Researcher: Let's begin with the two chains. What are we looking at?

Modeller: The target is a helix-turn-helix protein from Sphingomonadaceae, possibly one domain of a longer chain. The binder is a nanobody.

Target sequence: MDDVKVQVLPDGRVARADAAKFLGYQPKTLAEWHRLGKGPQSRMVGGRRFYHIDDLRTFAQGAAA

Starting nanobody sequence: QVQLQESGGGLVQTGGSLRLSCKASGRNIRIILMAWSRQAPGKQREFVASIFSVGDIAYYSGSVKGRFTVSRDNAKETVYLQMNDLKPEDSAVYYCAALARPPGEPDGPPERYWGRGTQVTVSS

Residues are numbered sequentially along each chain, not by an antibody scheme. Both the structures and the verdicts on binding here are computed; none has been measured.

Researcher: What does the site look like?

Modeller: It is largely greasy. Target residues Phe22, Leu23, Ile53, Leu56, Phe59 and Ala60 offer nonpolar surface, with polar or charged groups such as Thr29, Asp54, Arg57 and Gln61 among them. In the starting model, binder Phe52 and Ile57 from CDR2 cover Phe22 and Ile53, while CDR3 reaches Tyr25, Thr29 and the alanine-rich end of the target.

Researcher: The first round combines p.Asp56Gly/p.Ile57Val in CDR2 with p.Pro109Leu in CDR3. Is this an upgrade over the baseline for binding?

Modeller: No, the prediction is a sideways move, so the baseline stays. Binder Val57 keeps Phe22 but loses Ile53, plausibly because valine is smaller. Leu109 gains target Trp33, Lys38 and Phe59, where Pro109 only grazed Tyr25. Residue 56 has no steady contact either way. Gains and losses may offset each other.

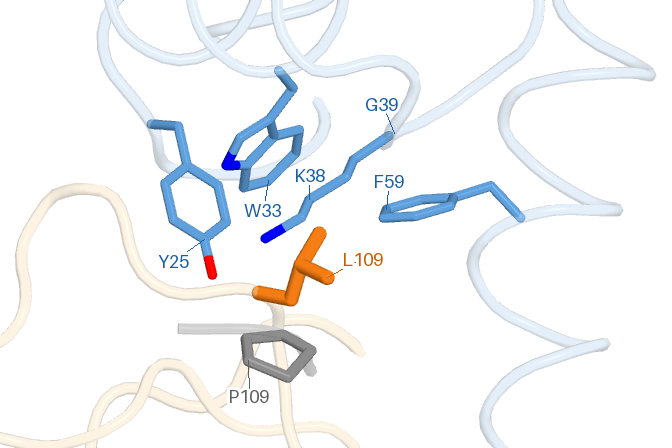
Close-up of p.Pro109Leu near target Tyr25, Trp33, Lys38, Gly39 and Phe59, with the old side chain gray, the new one orange and the target's residues blue. Each close-up shows one of several predicted models, with close polar atoms joined by dashes; the discussion ignores those that don't recur across predictions.

Researcher: Next, p.Leu99Ile in CDR3. Does it compromise binding?

Modeller: It doesn't; predicted binding is stronger, and Ile99 joins the baseline. Leu99 rests against target Ala60; Ile99 touches both Ala60 and Gln61. The two side chains are equally greasy, so the likely benefit is a better fit of shape.

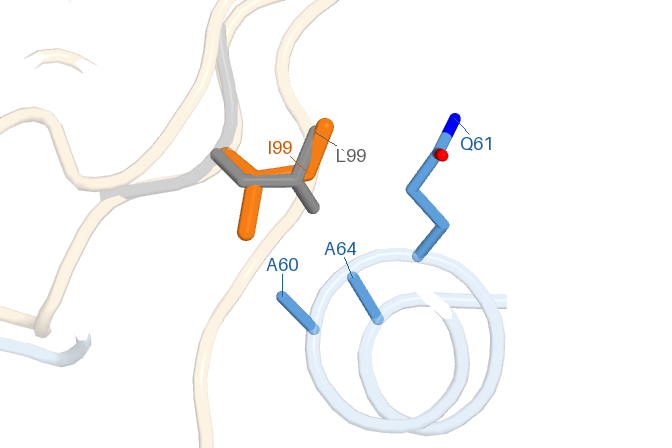
Close-up of p.Leu99Ile with target Ala60, Gln61 and Ala64.

Researcher: Now p.Tyr59Thr in CDR2 with p.Gly108Glu/p.Arg112Ser in CDR3. Is this a worse binder than the baseline?

Modeller: No, it is predicted to bind about the same, and the baseline is unchanged. Tyr59 hydrogen-bonds to target Asp54 and to the backbone of Ile53, and also covers Arg57; Thr59 keeps only a contact with Ile53. Ser112 loses Arg112's hydrogen bond to the backbone of Gln61. Residue 108 still bonds to Tyr25 through its own backbone. The contacts lost would suggest a weaker binder, so they don't explain the tie.

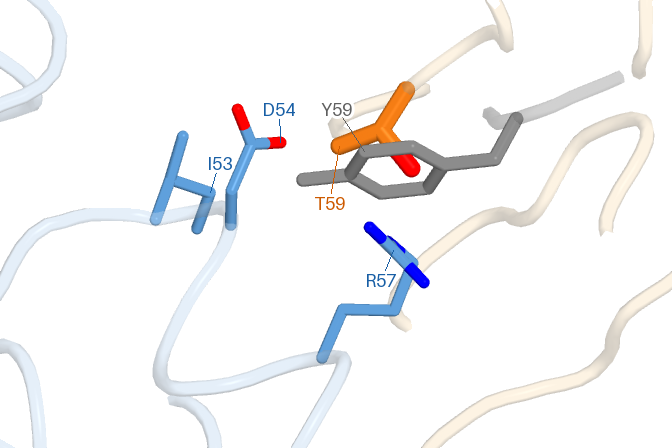
Close-up of p.Tyr59Thr with target Ile53, Asp54 and Arg57.

Researcher: Take p.Arg112Ala alone. Is it an upgrade over the baseline?

Modeller: Yes, it's a predicted upgrade, and Ala112 is carried forward. Arg112's hydrogen bond to the backbone of target Gln61 goes, but Ala112 sits against Ala63 and Ala64. Elsewhere, binder Ser50 now hydrogen-bonds to Gln61 and Trp114 touches Ala64. A small, nonpolar side chain probably suits this alanine-rich surface better than a long, charged one.

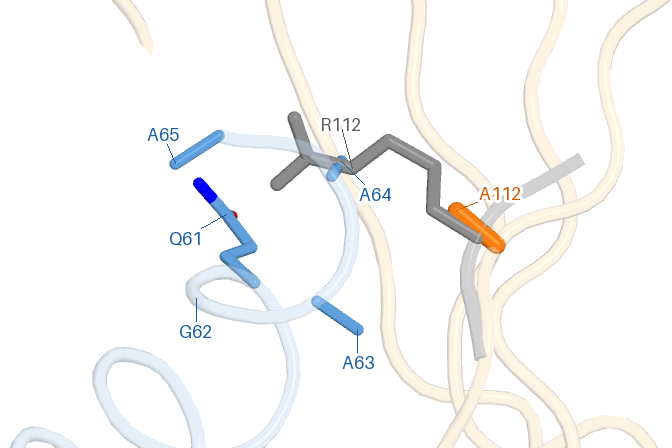
Close-up of p.Arg112Ala with target Gln61, Gly62, Ala63, Ala64 and Ala65.

Researcher: What about p.Pro109Leu as a single replacement? Does it compromise binding?

Modeller: No, predicted binding is intact, but no better, so Pro109 stays in the baseline. Leu109 again reaches target Trp33, Lys38 and Phe59, while Pro109 makes only marginal contact with Tyr25 and Trp33. The extra greasy contact evidently doesn't register as a gain here.

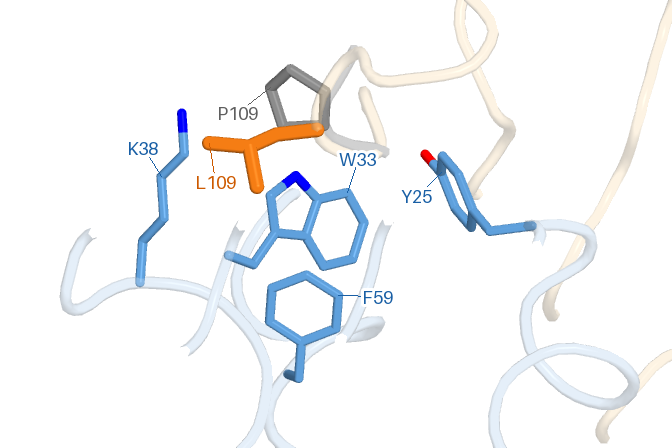
Close-up of p.Pro109Leu with target Tyr25, Trp33, Lys38 and Phe59.

Researcher: A broader round: p.Ile32Phe/p.Leu33Tyr in CDR1, p.Phe52Tyr in CDR2 and p.Arg101Leu in CDR3. Is the result a worse binder than the baseline?

Modeller: Yes, it is predicted to bind far worse, and the baseline stands. There, Ile32 meets target Leu23, Leu33 meets Gln61, and Phe52 covers Phe22, Ile53, Leu56 and Arg57. Arg101 touches Tyr25 and hydrogen-bonds to the backbone of Gly24. The variant's placement on the target is too uncertain to read new contacts. Putting polar hydroxyls at two greasy positions and removing Arg101's charge are plausible problems, but the four replacements can't be separated.

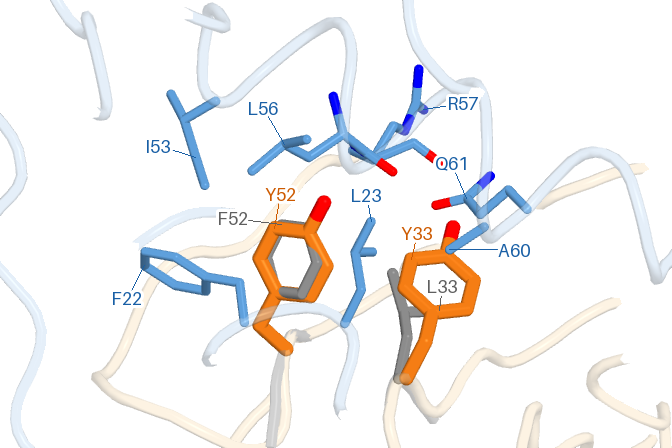
Close-up of p.Phe52Tyr and p.Leu33Tyr, laid onto the earlier design's pose, with target Phe22, Leu23, Ile53, Leu56, Arg57, Ala60 and Gln61.

Researcher: Then p.Arg30Gln in CDR1, p.Tyr59Arg in CDR2 and p.Asp107Leu in CDR3. Is that an upgrade?

Modeller: No, it's a predicted downgrade, and the baseline remains. Arg59 forms a salt bridge with target Asp54 but brings its positive charge close to Arg57, a likely source of repulsion. Leu107 still touches Thr29, and its backbone bonds to Trp33, but Asp107's hydrogen bond to Thr29 is gone. Residue 30 contributes little in either form. The blame can't be divided among the three.

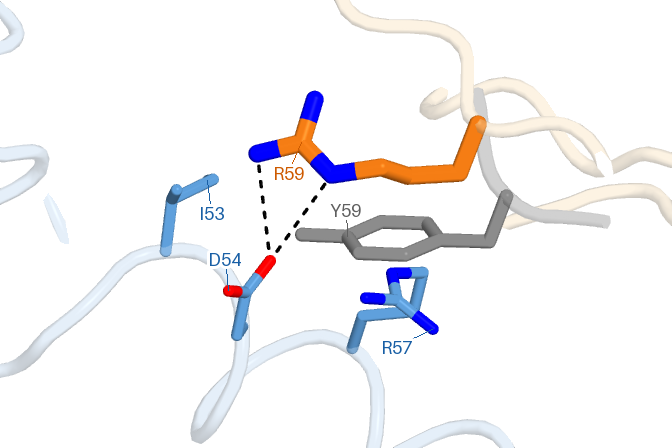
Close-up of p.Tyr59Arg with target Ile53, Asp54 and Arg57.

Researcher: Does p.Tyr59Ile/p.Asp107Gly/p.Ala112Tyr compromise binding?

Modeller: Yes, predicted binding is badly compromised, so all three are dropped. Ile59 touches target Ile53 and Arg57 but can't replace Tyr59's side-chain hydrogen bonds. Gly107 has no side chain to hold Thr29. Tyr112 meets Gln61 and Ala64 but leaves Ala63, and the Ser50 and Trp114 contacts gained with Ala112 disappear. Lost polar contacts and a bulkier residue 112 may both contribute.

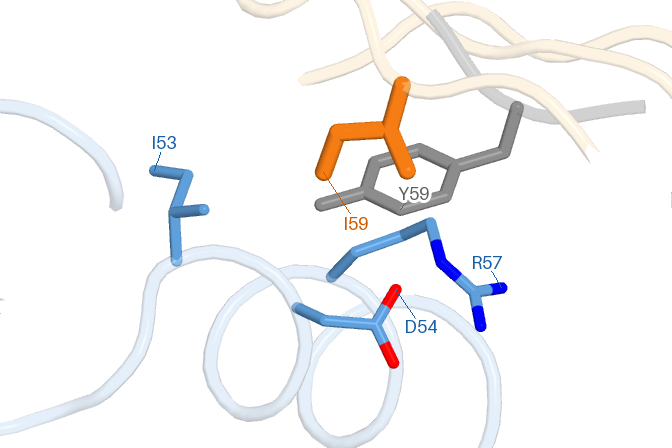
Close-up of p.Tyr59Ile with target Ile53, Asp54 and Arg57.

Researcher: Back to one replacement: p.Gly108Asp in CDR3. Is it a worse binder than the baseline?

Modeller: No, it is predicted to bind about the same, and Gly108 is retained. Either residue bonds to target Tyr25 through its backbone. The added acidic side chain finds no partner, which fits the flat result.

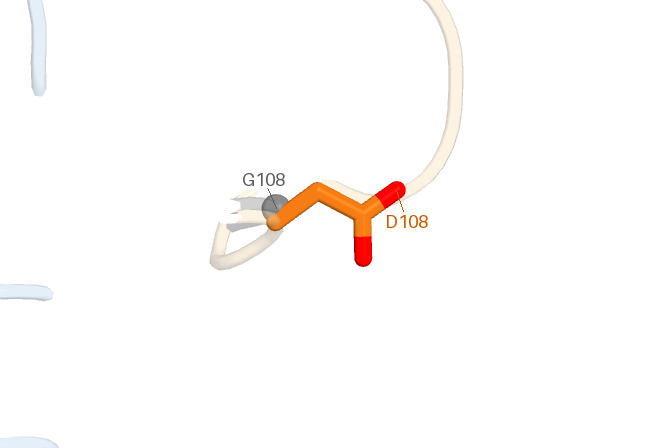
Close-up of p.Gly108Asp, with no target residue close enough to be drawn.

Researcher: And p.Ser53Arg in CDR2? Is it an upgrade?

Modeller: No, it's a sideways move by prediction, and Ser53 stays. Ser53 has no steady contact; Arg53 only just reaches target Asp2. Opposite charges could attract, but the contact modelled here is marginal.

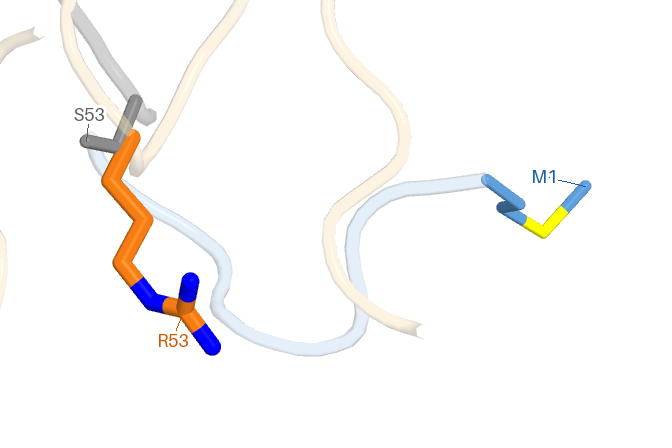
Close-up of p.Ser53Arg with target Met1.

Researcher: Now p.Ile32Phe in CDR1, p.Ser53Arg/p.Asp56Gly in CDR2 and p.Glu105Asp in CDR3. Does the set compromise binding?

Modeller: It doesn't; predicted binding improves, and all four enter the baseline. Phe32 keeps target Leu23 and adds Ala60, which a larger aromatic ring could well allow. Arg53 remains at the margin of Asp2, and residues 56 and 105 touch nothing steadily. Phe32 has the clearest new contact, but the gain belongs to the set.

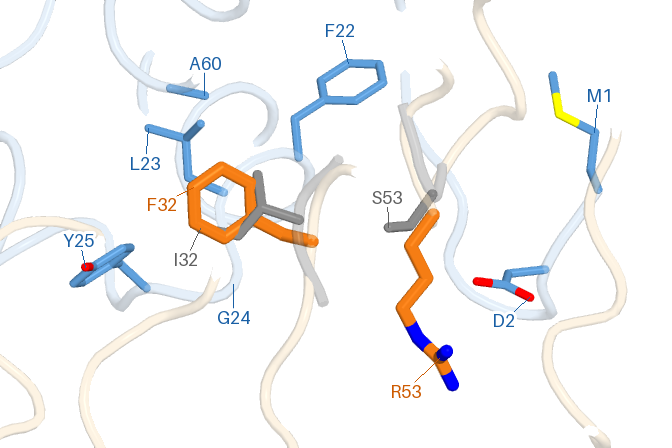
Close-up of p.Ile32Phe and p.Ser53Arg with target Met1, Asp2, Phe22, Leu23, Gly24, Tyr25 and Ala60.

Researcher: What if Phe32 reverts, as p.Phe32Ile/p.Gly55Asp/p.Pro110Leu? Is this a worse binder than the baseline?

Modeller: Yes, much worse by prediction, so the baseline keeps Phe32, Gly55 and Pro110. In it, Phe32 covers target Leu23 and Ala60, Pro110 sits on Phe59, and Gly55 lies at the edge of Phe22. The variant has no reliable placement, so its contacts can't be compared. An acidic side chain beside greasy Phe22 is one possible problem, but no single replacement can be blamed.

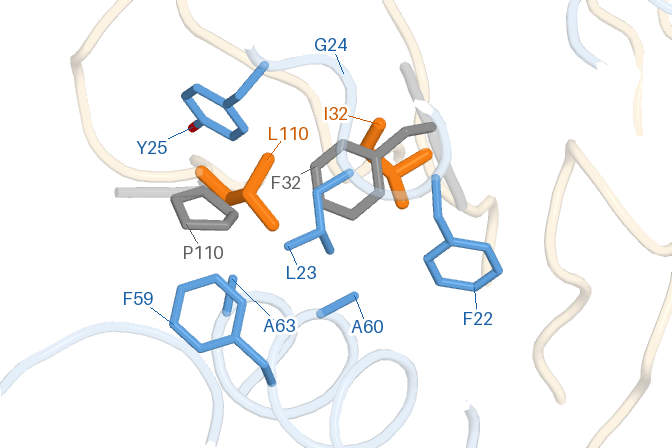
Close-up of p.Pro110Leu and p.Phe32Ile with target Phe22, Leu23, Gly24, Tyr25, Phe59, Ala60 and Ala63.

Researcher: Consider p.Ile57Pro alone, in CDR2. Is it an upgrade?

Modeller: No, it's a severe downgrade by prediction, and Ile57 stays. Ile57 fills space against target Phe22 and Ile53; Pro57 merely grazes Ile53. Binder Tyr59 also loses its bond to the backbone of Ile53, and Ala112 loses Ala63. Proline's rigid ring probably disturbs this stretch as well as covering less greasy surface.

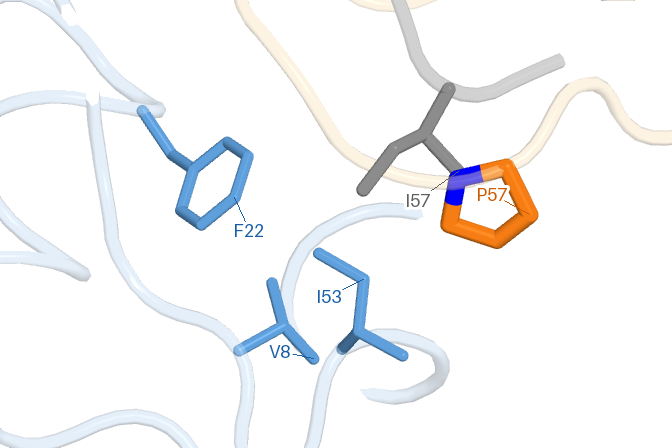
Close-up of p.Ile57Pro with target Val8, Phe22 and Ile53.

Researcher: With the baseline changed since we last tried it, does p.Pro109Leu compromise binding?

Modeller: No, predicted binding is intact, again without a gain, so Pro109 remains. Leu109 makes the same contacts with target Trp33, Lys38 and Phe59. More contact at this position still doesn't translate into a better prediction.

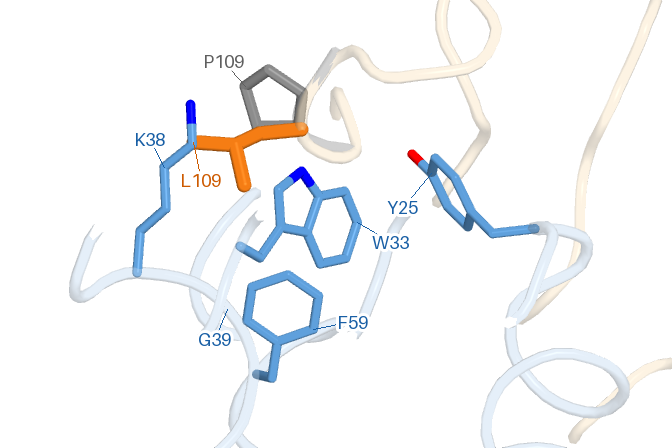
Close-up of p.Pro109Leu with target Tyr25, Trp33, Lys38, Gly39 and Phe59.

Researcher: Pair it with two others: p.Ile29Ser in CDR1 and p.Pro103Tyr/p.Pro109Leu in CDR3. Is this a worse binder than the baseline?

Modeller: No, it is predicted to bind better, and all three are carried forward. Leu109 covers target Trp33, Lys38 and Phe59 as before. Residues 29 and 103 have no steady target contact before or after. The contacts don't show why this set gains when Leu109 alone does not.

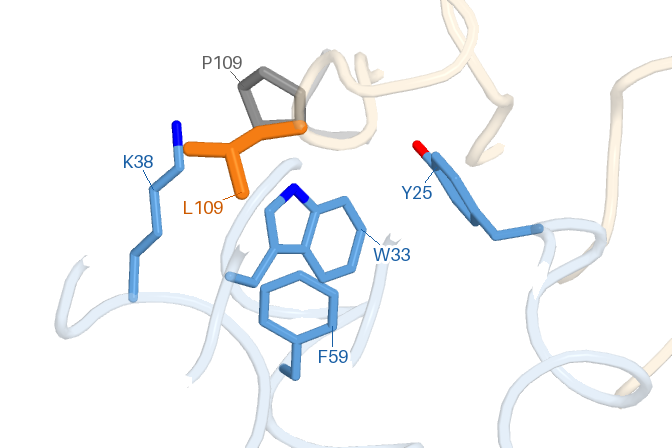
Close-up of p.Pro109Leu with target Tyr25, Trp33, Lys38 and Phe59.

Researcher: Next, p.Phe32Asp in CDR1, p.Ser50Gln/p.Arg53Asn in CDR2 and p.Ile99Phe in CDR3. Is it an upgrade?

Modeller: No, it's a large predicted downgrade, and the baseline holds. There, Phe32 covers target Leu23 and Ala60, Ser50 hydrogen-bonds to Gln61, Arg53 now forms a salt bridge with Asp2, and Ile99 touches Ala60. The variant's position is too uncertain to show what replaces them. A charged Asp32 facing a greasy patch is a likely liability, though the four changes remain entangled.

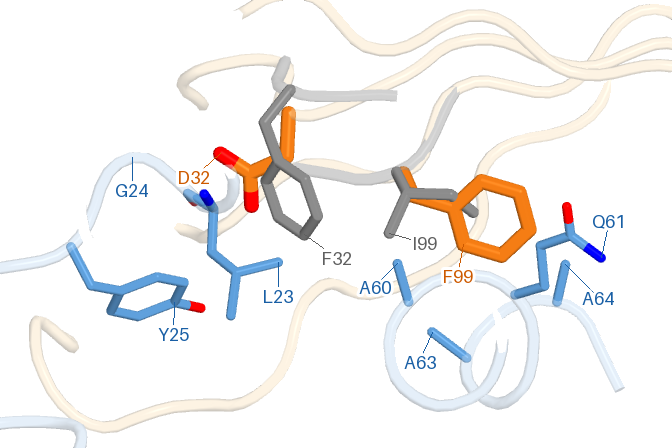
Close-up of p.Phe32Asp and p.Ile99Phe, laid onto the earlier design's pose, with target Leu23, Gly24, Tyr25, Ala60, Gln61, Ala63 and Ala64.

Researcher: Does p.Ile57Leu/p.Gly108Leu, spanning CDR2 and CDR3, compromise binding?

Modeller: It doesn't; predicted binding is stronger, and both replacements join the baseline. Leu57 keeps target Phe22 and Ile53, and Leu108 keeps the backbone bond to Tyr25. Binder Val54 loses Phe22 and Leu109 loses Lys38, so the contact changes don't explain the gain.

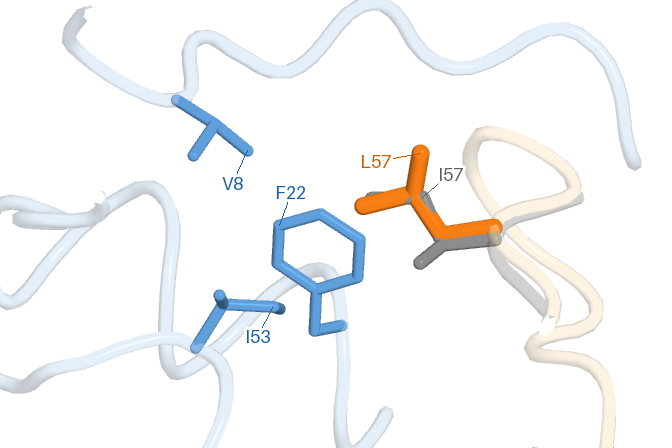
Close-up of p.Ile57Leu with target Val8, Phe22 and Ile53.

Researcher: Which design comes out best overall?

Modeller: The one just formed. It is predicted to bind far better than the starting nanobody, with a confidently modelled interface.

Final nanobody sequence: QVQLQESGGGLVQTGGSLRLSCKASGRNSRIFLMAWSRQAPGKQREFVASIFRVGGLAYYSGSVKGRFTVSRDNAKETVYLQMNDLKPEDSAVYYCAAIARPYGDPDLLPEAYWGRGTQVTVSS

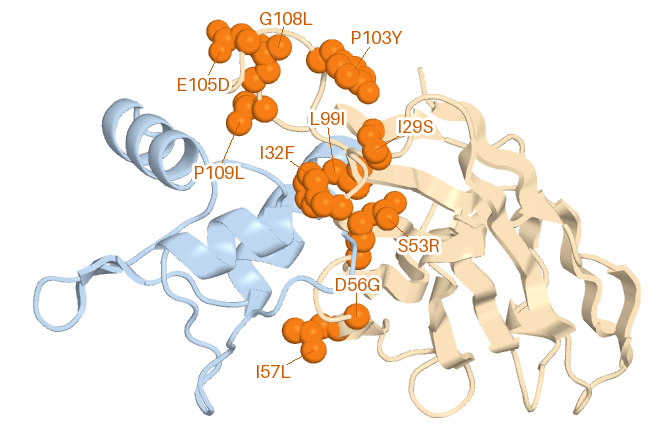
The whole final complex, with the target pale blue, the binder pale orange and the side chains that differ from the start shown as orange spheres.

Researcher: So what does this target want from a binder?

Modeller: The predictions favor a greasy core with selected polar contacts around it. In the binder, Phe52 and a branched aliphatic residue at 57 cover target Phe22 and Ile53. Leucine at 57 arrives in a favorable pair, valine is tolerated in a mixed set, and proline alone is strongly disfavored. Phe32 and Ile99 suit the surface around Leu23 and Ala60; isoleucine at 99 is favored on its own, while the case for Phe32 comes from combinations.

At 112, small and nonpolar is best supported: alanine wins alone, and tyrosine appears only in a set that fares far worse. Leu109 is compatible with Trp33 and Phe59, but isn't enough by itself. Residue 108 tolerates varied side chains while its backbone holds Tyr25.

For polar contacts, keep Asp107 for Thr29, Arg101 for the backbone of Gly24, and Ser50 for Gln61. Arg53 can pair with Asp2, though alone it brings no gain. Tyr59 is a reasonable choice near Arg57, but the threonine result leaves its importance uncertain. Avoid proline at 57, and be wary of acidic groups facing the greasy patch, positive charge near Arg57, and bulk at 112; those three cautions rest on combined replacements.